Researcher: The binder covers a surface of a bacterial cobalamin adenosyltransferase made up of the N-terminal tail, a stretch of short helices and loops, and a nearby pair of strands.

The target sequence is MSAPTFAPPTVSAALARTLLDTAVAASEVHGQASAIAVVDNSGVLKGFVRMDGAALLTVQIAQDKAYTAASFGLATHEWHDFIKDDAPLADGIVHTSRLVVFGGGYPIRVGGAVVGGIGVSGGHYSDDMKIATAALADAGYPA

The starting design, an 80-residue minibinder, is SSEAMRKRLKEILAALKEHAAALESGKPSEVERAQILTEVRVYMGEFQDASKDPDLSEENKSLLEQIKRVRRLIVKLFLQ

Predicted structure:
Amino acid sequence: MSAPTFAPPTVSAALARTLLDTAVAASEVHGQASAIAVVDNSGVLKGFVRMDGAALLTVQIAQDKAYTAASFGLATHEWHDFIKDDAPLADGIVHTSRLVVFGGGYPIRVGGAVVGGIGVSGGHYSDDMKIATAALADAGYPA
Amino acid sequence: SSEAMRKRLKEILAALKEHAAALESGKPSEVERAQILTEVRVYMGEFQDASKDPDLSEENKSLLEQIKRVRRLIVKLFLQ
């Protein structure tokens, strides 16, 4: 592979809108007001919604969860186990801007390819995880 | 099935090792490294909670640990 350019698949605006809608619906079922972000395959914001009542800090956290998950295709809750036994990595990587190592961010996968990331923030990260995974499943792209 | 999982884990491990070797060689250009990252992301999250399954065979446990180590190596190679 020595081509000067390449064109990896990225999440469409249509799928991003669907994911925002399924995440809002799942958040309502859970009784949680959430911020929800979708980023493309380069980590750039593709879609965002802040439900009424979602706390100010959740706005940036949702975006950082989506970004983190898209970066290496690793869900945000998996980062803790991934790094805990490698002290130089754990000590260095948590100072990286935008890295979130607690749950609520997932890669968006279509046919195995990571096409973006979704992040949900609004409550405890275990509830954020339930909402994000329900959103993905309801959109037809389960985690 | 445990055998289907083993086959897929071996595929993941082989792909990740190949990418790690390429990155370690220092030969890939910046564009080629970006292509490698795109390909690597396919293999980074699969079986994310499988290590918690108490019924894993010893071979699948070993493959998952090897995969985890290679995933960490790849991340470090992109951060240096």

How do they fit together?

Modeller: The binder's second helix runs from the target's F6 past F72 to E78. Its third helix meets the target's F72, F82, L89 and I93, along with the acidic D85 and D86. All structures and outcomes here are computed, with each effect inferred by comparing predicted interfaces and none measured. Each candidate is judged against the template, the best design so far.

Researcher: Does R41Q make the predicted association less stable?

Modeller: Yes, it becomes less stable. The binder's R41, in helix 2, hydrogen-bonds to the backbone of the target's N41 and A70 and lies against S71, F72 and V114. Glutamine is shorter and uncharged, so lost reach may matter in this template, but the candidate's placement is too uncertain to tell.

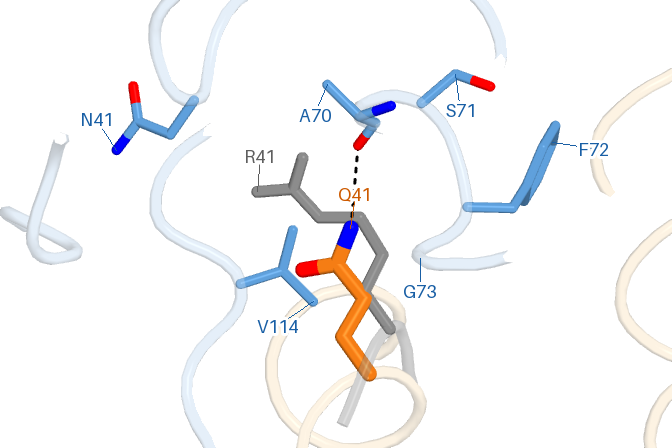
R41Q near the target's N41, A70, S71, F72 and V114, with the old side chain gray, the new one orange and target residues blue. Each close-up shows one of several predicted models, with close polar atoms joined by dashes; a bond that most other predictions lack is treated as absent in the text.

Researcher: How does predicted affinity change with M44S?

Modeller: It falls sharply, and no reliable binding mode emerges. The binder's M44, in helix 2, rests against the target's F72. Methionine can mould itself around an aromatic ring, whereas small, polar serine probably leaves a gap.

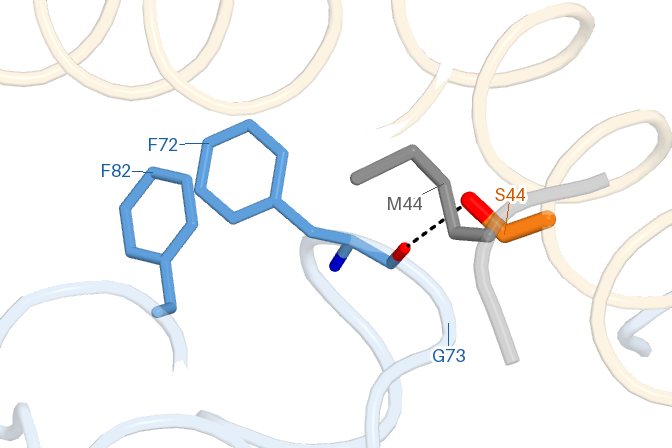
M44S beside the target's F72, G73 and F82.

Researcher: Does V75N do anything to modelled binding at all?

Modeller: Yes, it weakens it greatly. The binder's V75, in helix 3, touches both F72 and F82 of the target. The variant cannot be placed with confidence, plausibly because an amide between those rings gives up water without finding hydrogen-bond partners.

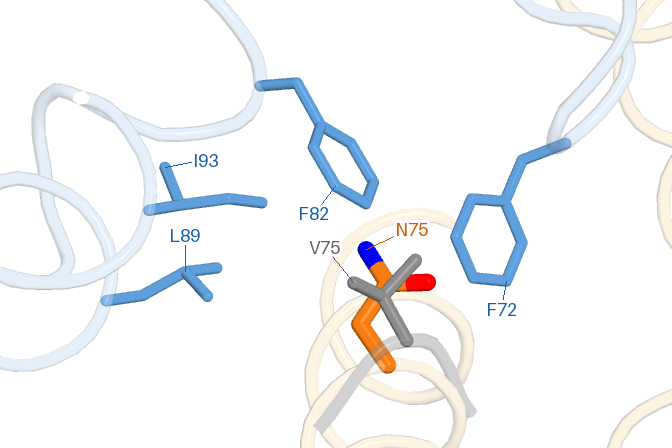
V75N laid onto the template's pose, with the target's F72, F82, L89 and I93.

Researcher: Verdict on F78Y?

Modeller: Strongly detrimental in the prediction. The binder's F78, in helix 3, also leans on the target's F72. Tyrosine adds only a hydroxyl, yet the docking becomes uncertain. I infer that the site lacks either room or a polar partner for it.

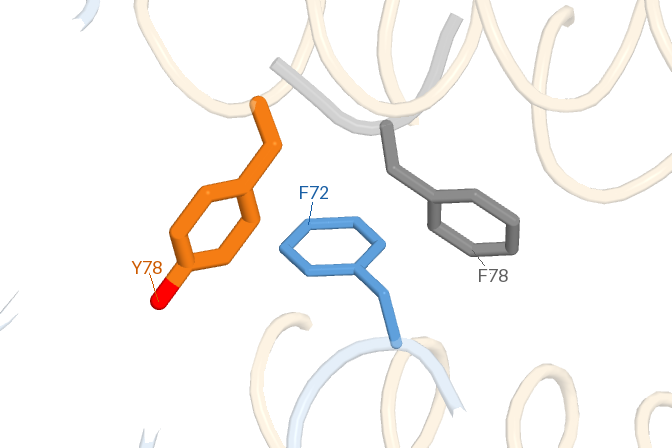
F78Y next to the target's F72.

Researcher: Is the complex predicted to be less stable with A34W?

Modeller: No, stability is about the same. The binder's A34, in helix 2, contacts F6 on the target's tail. Tryptophan keeps that contact and also reaches the target's S42. There seems to be space for a large ring but no reward for it, so alanine stays.

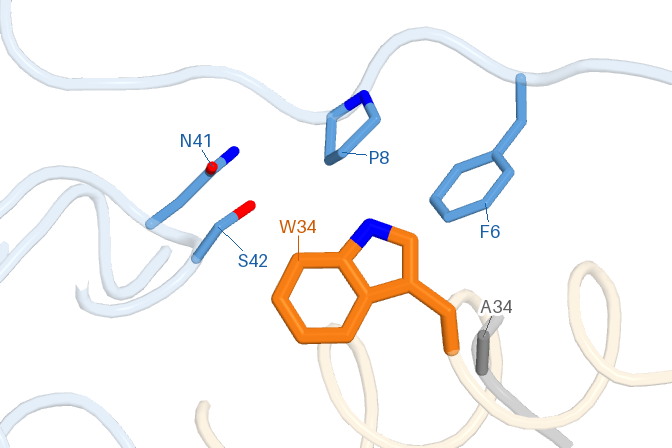
A34W among the target's F6, P8, N41 and S42.

Researcher: Describe the change in predicted affinity from R72Q.

Modeller: It rises. The binder's R72, in helix 3, lies against the target's F82, hydrogen-bonds to its backbone and forms a salt bridge with D85. Glutamine keeps both interactions with F82, hydrogen-bonds to D85 and also nestles against D86 and L89. Meanwhile the binder's R69 picks up a salt bridge to D85. The shorter side chain may fit more closely while a neighbour supplies the charge. This candidate becomes the template.

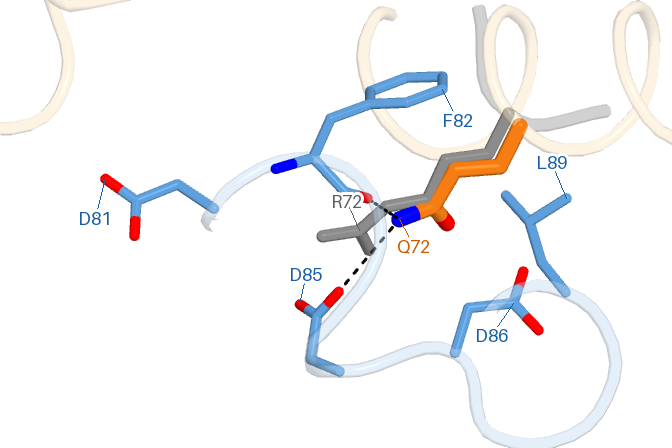
R72Q with the target's D81, F82, D85, D86 and L89.

Researcher: Does R41Q/Q48V/L73E have any effect on predicted binding?

Modeller: Yes, it weakens it severely, leaving no dependable arrangement. Besides changing the binder's R41, it replaces Q48, which touches the target's L74 and E78 from helix 2, with a shorter, branched residue. It also puts a charge at binder position 73 in helix 3, where leucine has no consistent target contact. The loss cannot be assigned to any one swap.

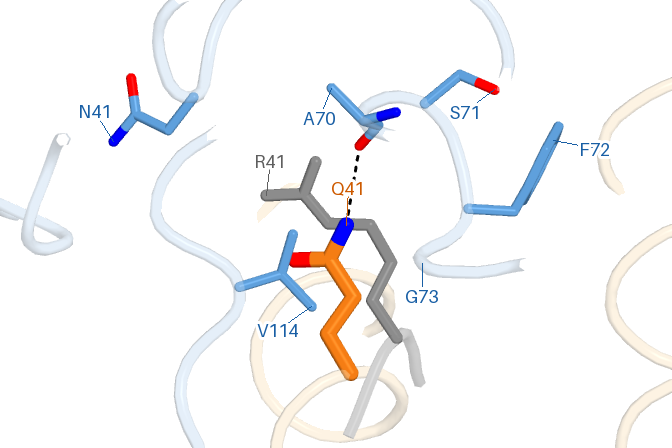
The R41Q swap of this candidate, near the target's N41, A70, S71, F72 and V114.

Researcher: What is the verdict on K68R?

Modeller: Predicted to be very detrimental, although the charge is unchanged. The binder's K68, in helix 3, hydrogen-bonds to the backbone of the target's D81 and forms a salt bridge with D85. Arginine keeps only the bridge. The binder's R69 also loses D85, and its Q72 loses D86 and L89, though its V75 gains the target's W79. The broader guanidinium group probably unsettles this polar cluster.

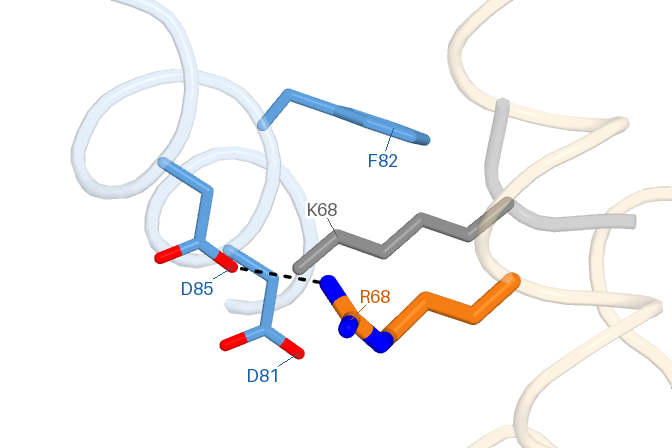
K68R beside the target's D81, F82 and D85.

Researcher: With Q72 in the template, does R41Q alone make the modelled association less stable?

Modeller: Yes, it is less stable here too. The binder's Q41 hydrogen-bonds to the backbone of the target's A70 and S71, stays against F72 and V114, and keeps the main-chain bond to R109. It gives up the bond to the target's N41, which may account for the cost in this setting.

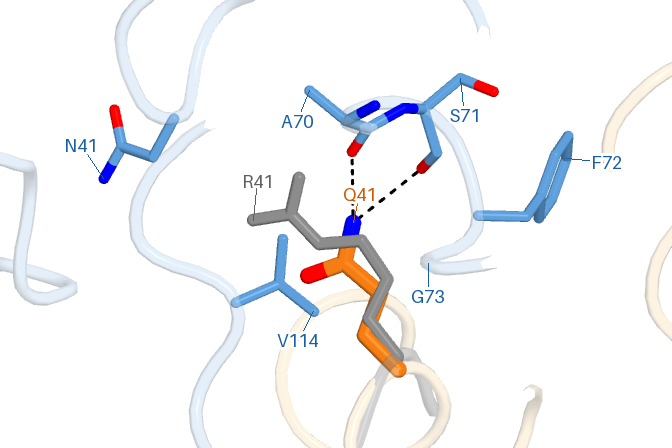
R41Q with the target's N41, A70, S71, F72, G73 and V114.

Researcher: What happens to predicted affinity with Q35M/T38F/R41Q?

Modeller: It drops steeply. In the template's helix 2, Q35 lies against the target's F6, and T38 just grazes F6 and P8. This candidate makes both more hydrophobic while shortening residue 41. Its position on the target is unresolved, so contacts cannot show which change is responsible.

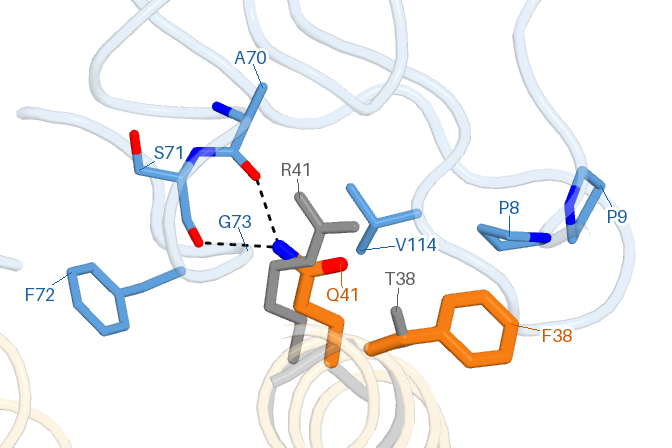
The R41Q and T38F swaps, with the target's P8, P9, A70, S71, F72 and V114.

Researcher: Does R41K/Q48K/K68A alter computed binding at all?

Modeller: Yes, it weakens it a great deal, and no trustworthy pose remains. Lysine at binder position 41 keeps the charge but offers fewer hydrogen-bonding options. Lysine at 48 could in principle pair with the target's E78, while alanine at 68 cannot reach the target's D81 or D85. Those lost polar links are plausible causes, but the effects are entangled.

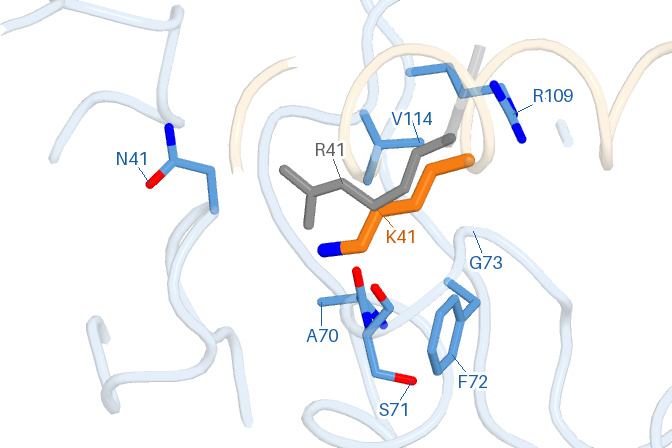
The R41K swap laid onto the template's pose, near the target's N41, A70, F72, R109 and V114.

Researcher: And the verdict on Q35M alone?

Modeller: Strongly detrimental in this template, according to the prediction. Methionine would seem a natural partner for the target's F6, which the binder's Q35 already touches, yet the binder finds no convincing placement. The contacts don't explain this result.

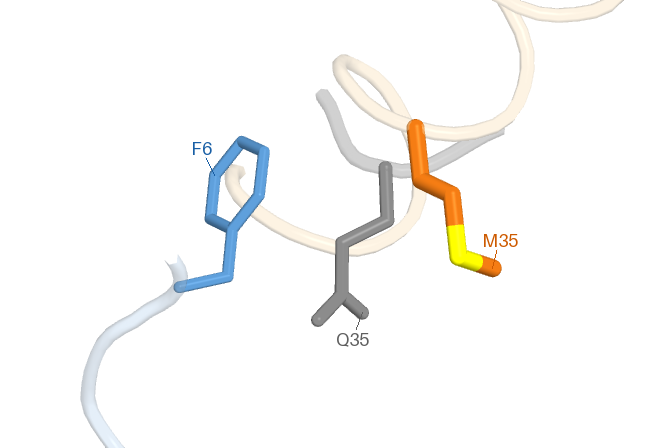
Q35M laid onto the template's pose, beside the target's F6.

Researcher: Does R41Y destabilize the predicted association?

Modeller: Yes, it becomes far less stable, with no well-defined binding mode. Arginine at this binder position reaches the target's backbone at N41 and A70 with a flexible chain. A rigid aromatic ring probably cannot follow that path or make equivalent hydrogen bonds.

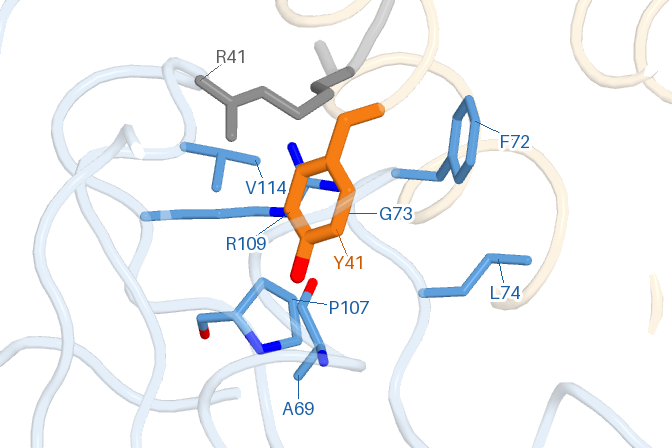
R41Y laid onto the template's pose, among the target's A69, F72, L74, P107, R109 and V114.

Researcher: How does predicted affinity respond to V31Q/G45Q/Q72H?

Modeller: It falls. In helix 2, binder residue 31 trades contact with the target's F6 for a hydrogen bond to the backbone of P4, and Q45 settles against the target's L74 and E78, which glycine only brushed. The binder's H72 keeps the target's F82 and L89 but loses D85 and D86. Its K68 also loses the bond to D81, and its R69 the bridge to D85. The thinner polar network may outweigh the gains, though no swap is isolated.

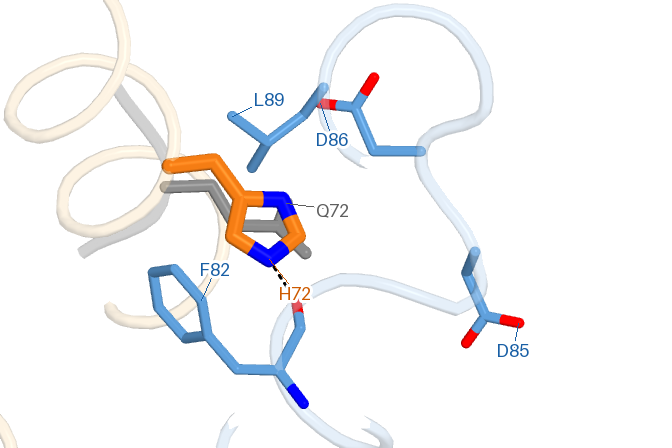
The Q72H swap with the target's F82, D85, D86 and L89.

Researcher: Does Q35M/R41Q/R71L do anything to predicted binding?

Modeller: Yes, it strengthens it greatly, and this becomes the template. The binder's M35 rests on the target's F6, and its Q41 bonds to the backbone of A70 and S71. In helix 3, L71 replaces arginine against the target's F82, offering the ring an uncharged, hydrophobic partner. The binder's V31 gains the target's P4 and T5, and its D49 no longer sits near the like-charged E78.

Q35M and R41Q each fare worse alone, so it is tempting to credit R71L. But that swap is never tested by itself, and the gain belongs to the combination.

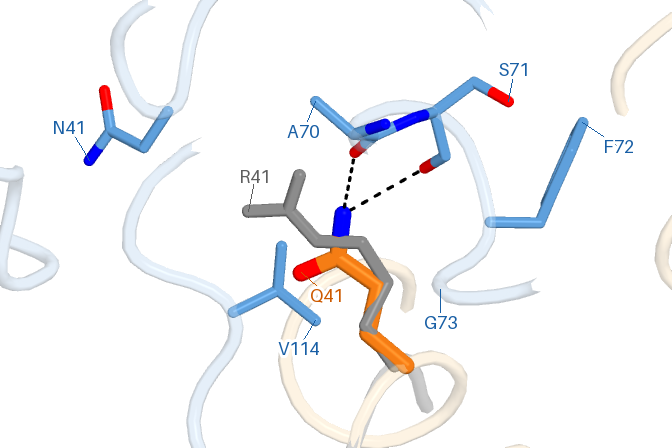
The R41Q swap of this candidate, beside the target's N41, A70, S71, F72 and V114.

Researcher: Verdict on T38F in this template?

Modeller: Neutral in the prediction. The binder's T38 now sits against the target's F6. Phenylalanine reaches P8, P9 and A113 instead, and the binder's V31 loses F6 as well. The gains and losses seem to cancel, so threonine stays.

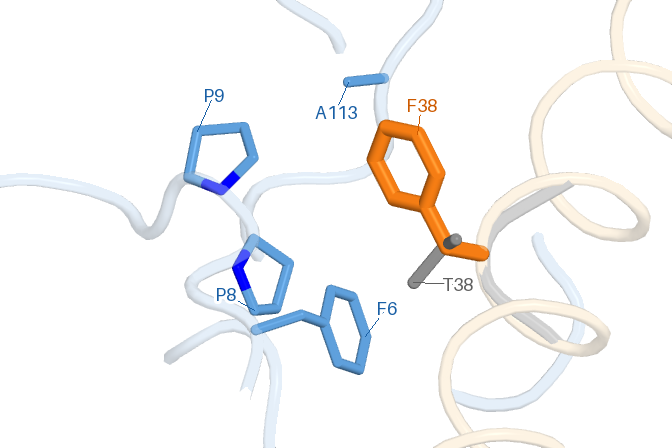
T38F among the target's F6, P8, P9 and A113.

Researcher: Which design is best overall?

Modeller: The one carrying Q35M/R41Q/R71L/R72Q. It has a confidently modelled interface and is predicted to bind far better than the start.

Its sequence is SSEAMRKRLKEILAALKEHAAALESGKPSEVERAMILTEVQVYMGEFQDASKDPDLSEENKSLLEQIKRVLQLIVKLFLQ

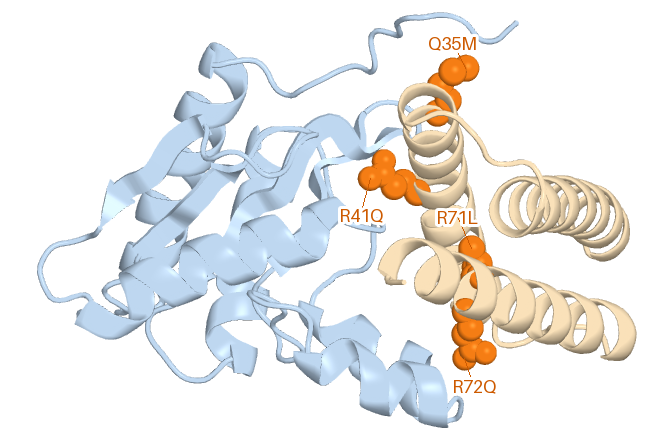
The final complex, with the target pale blue, the binder pale orange and side chains that differ from the start as orange spheres.

Researcher: What does this target want from a binder?

Modeller: The predictions favor hydrophobic cover for the target's F72, L74, F82 and I93, supplied by the binder's L37, M44, L71, V75, F78 and L79. Polar replacements at 44, 75 and 78 are costly, even a single added hydroxyl.

Along the target's D81 to D86, they favor lysine at binder position 68 and glutamine at 72, with K76 pairing with D86. Arginine does worse at both 68 and 72, so complementary charge is not enough.

Binder position 41 appears to need a flexible hydrogen-bond donor for the target backbone around A70, and tyrosine is best avoided. Glutamine there and methionine at 35 are favored only together with L71, so neither should be transferred alone. At the target's F6, the binder's V31, A34, M35 and T38 provide the cover, and a large aromatic at 34 or 38 brings no predicted gain.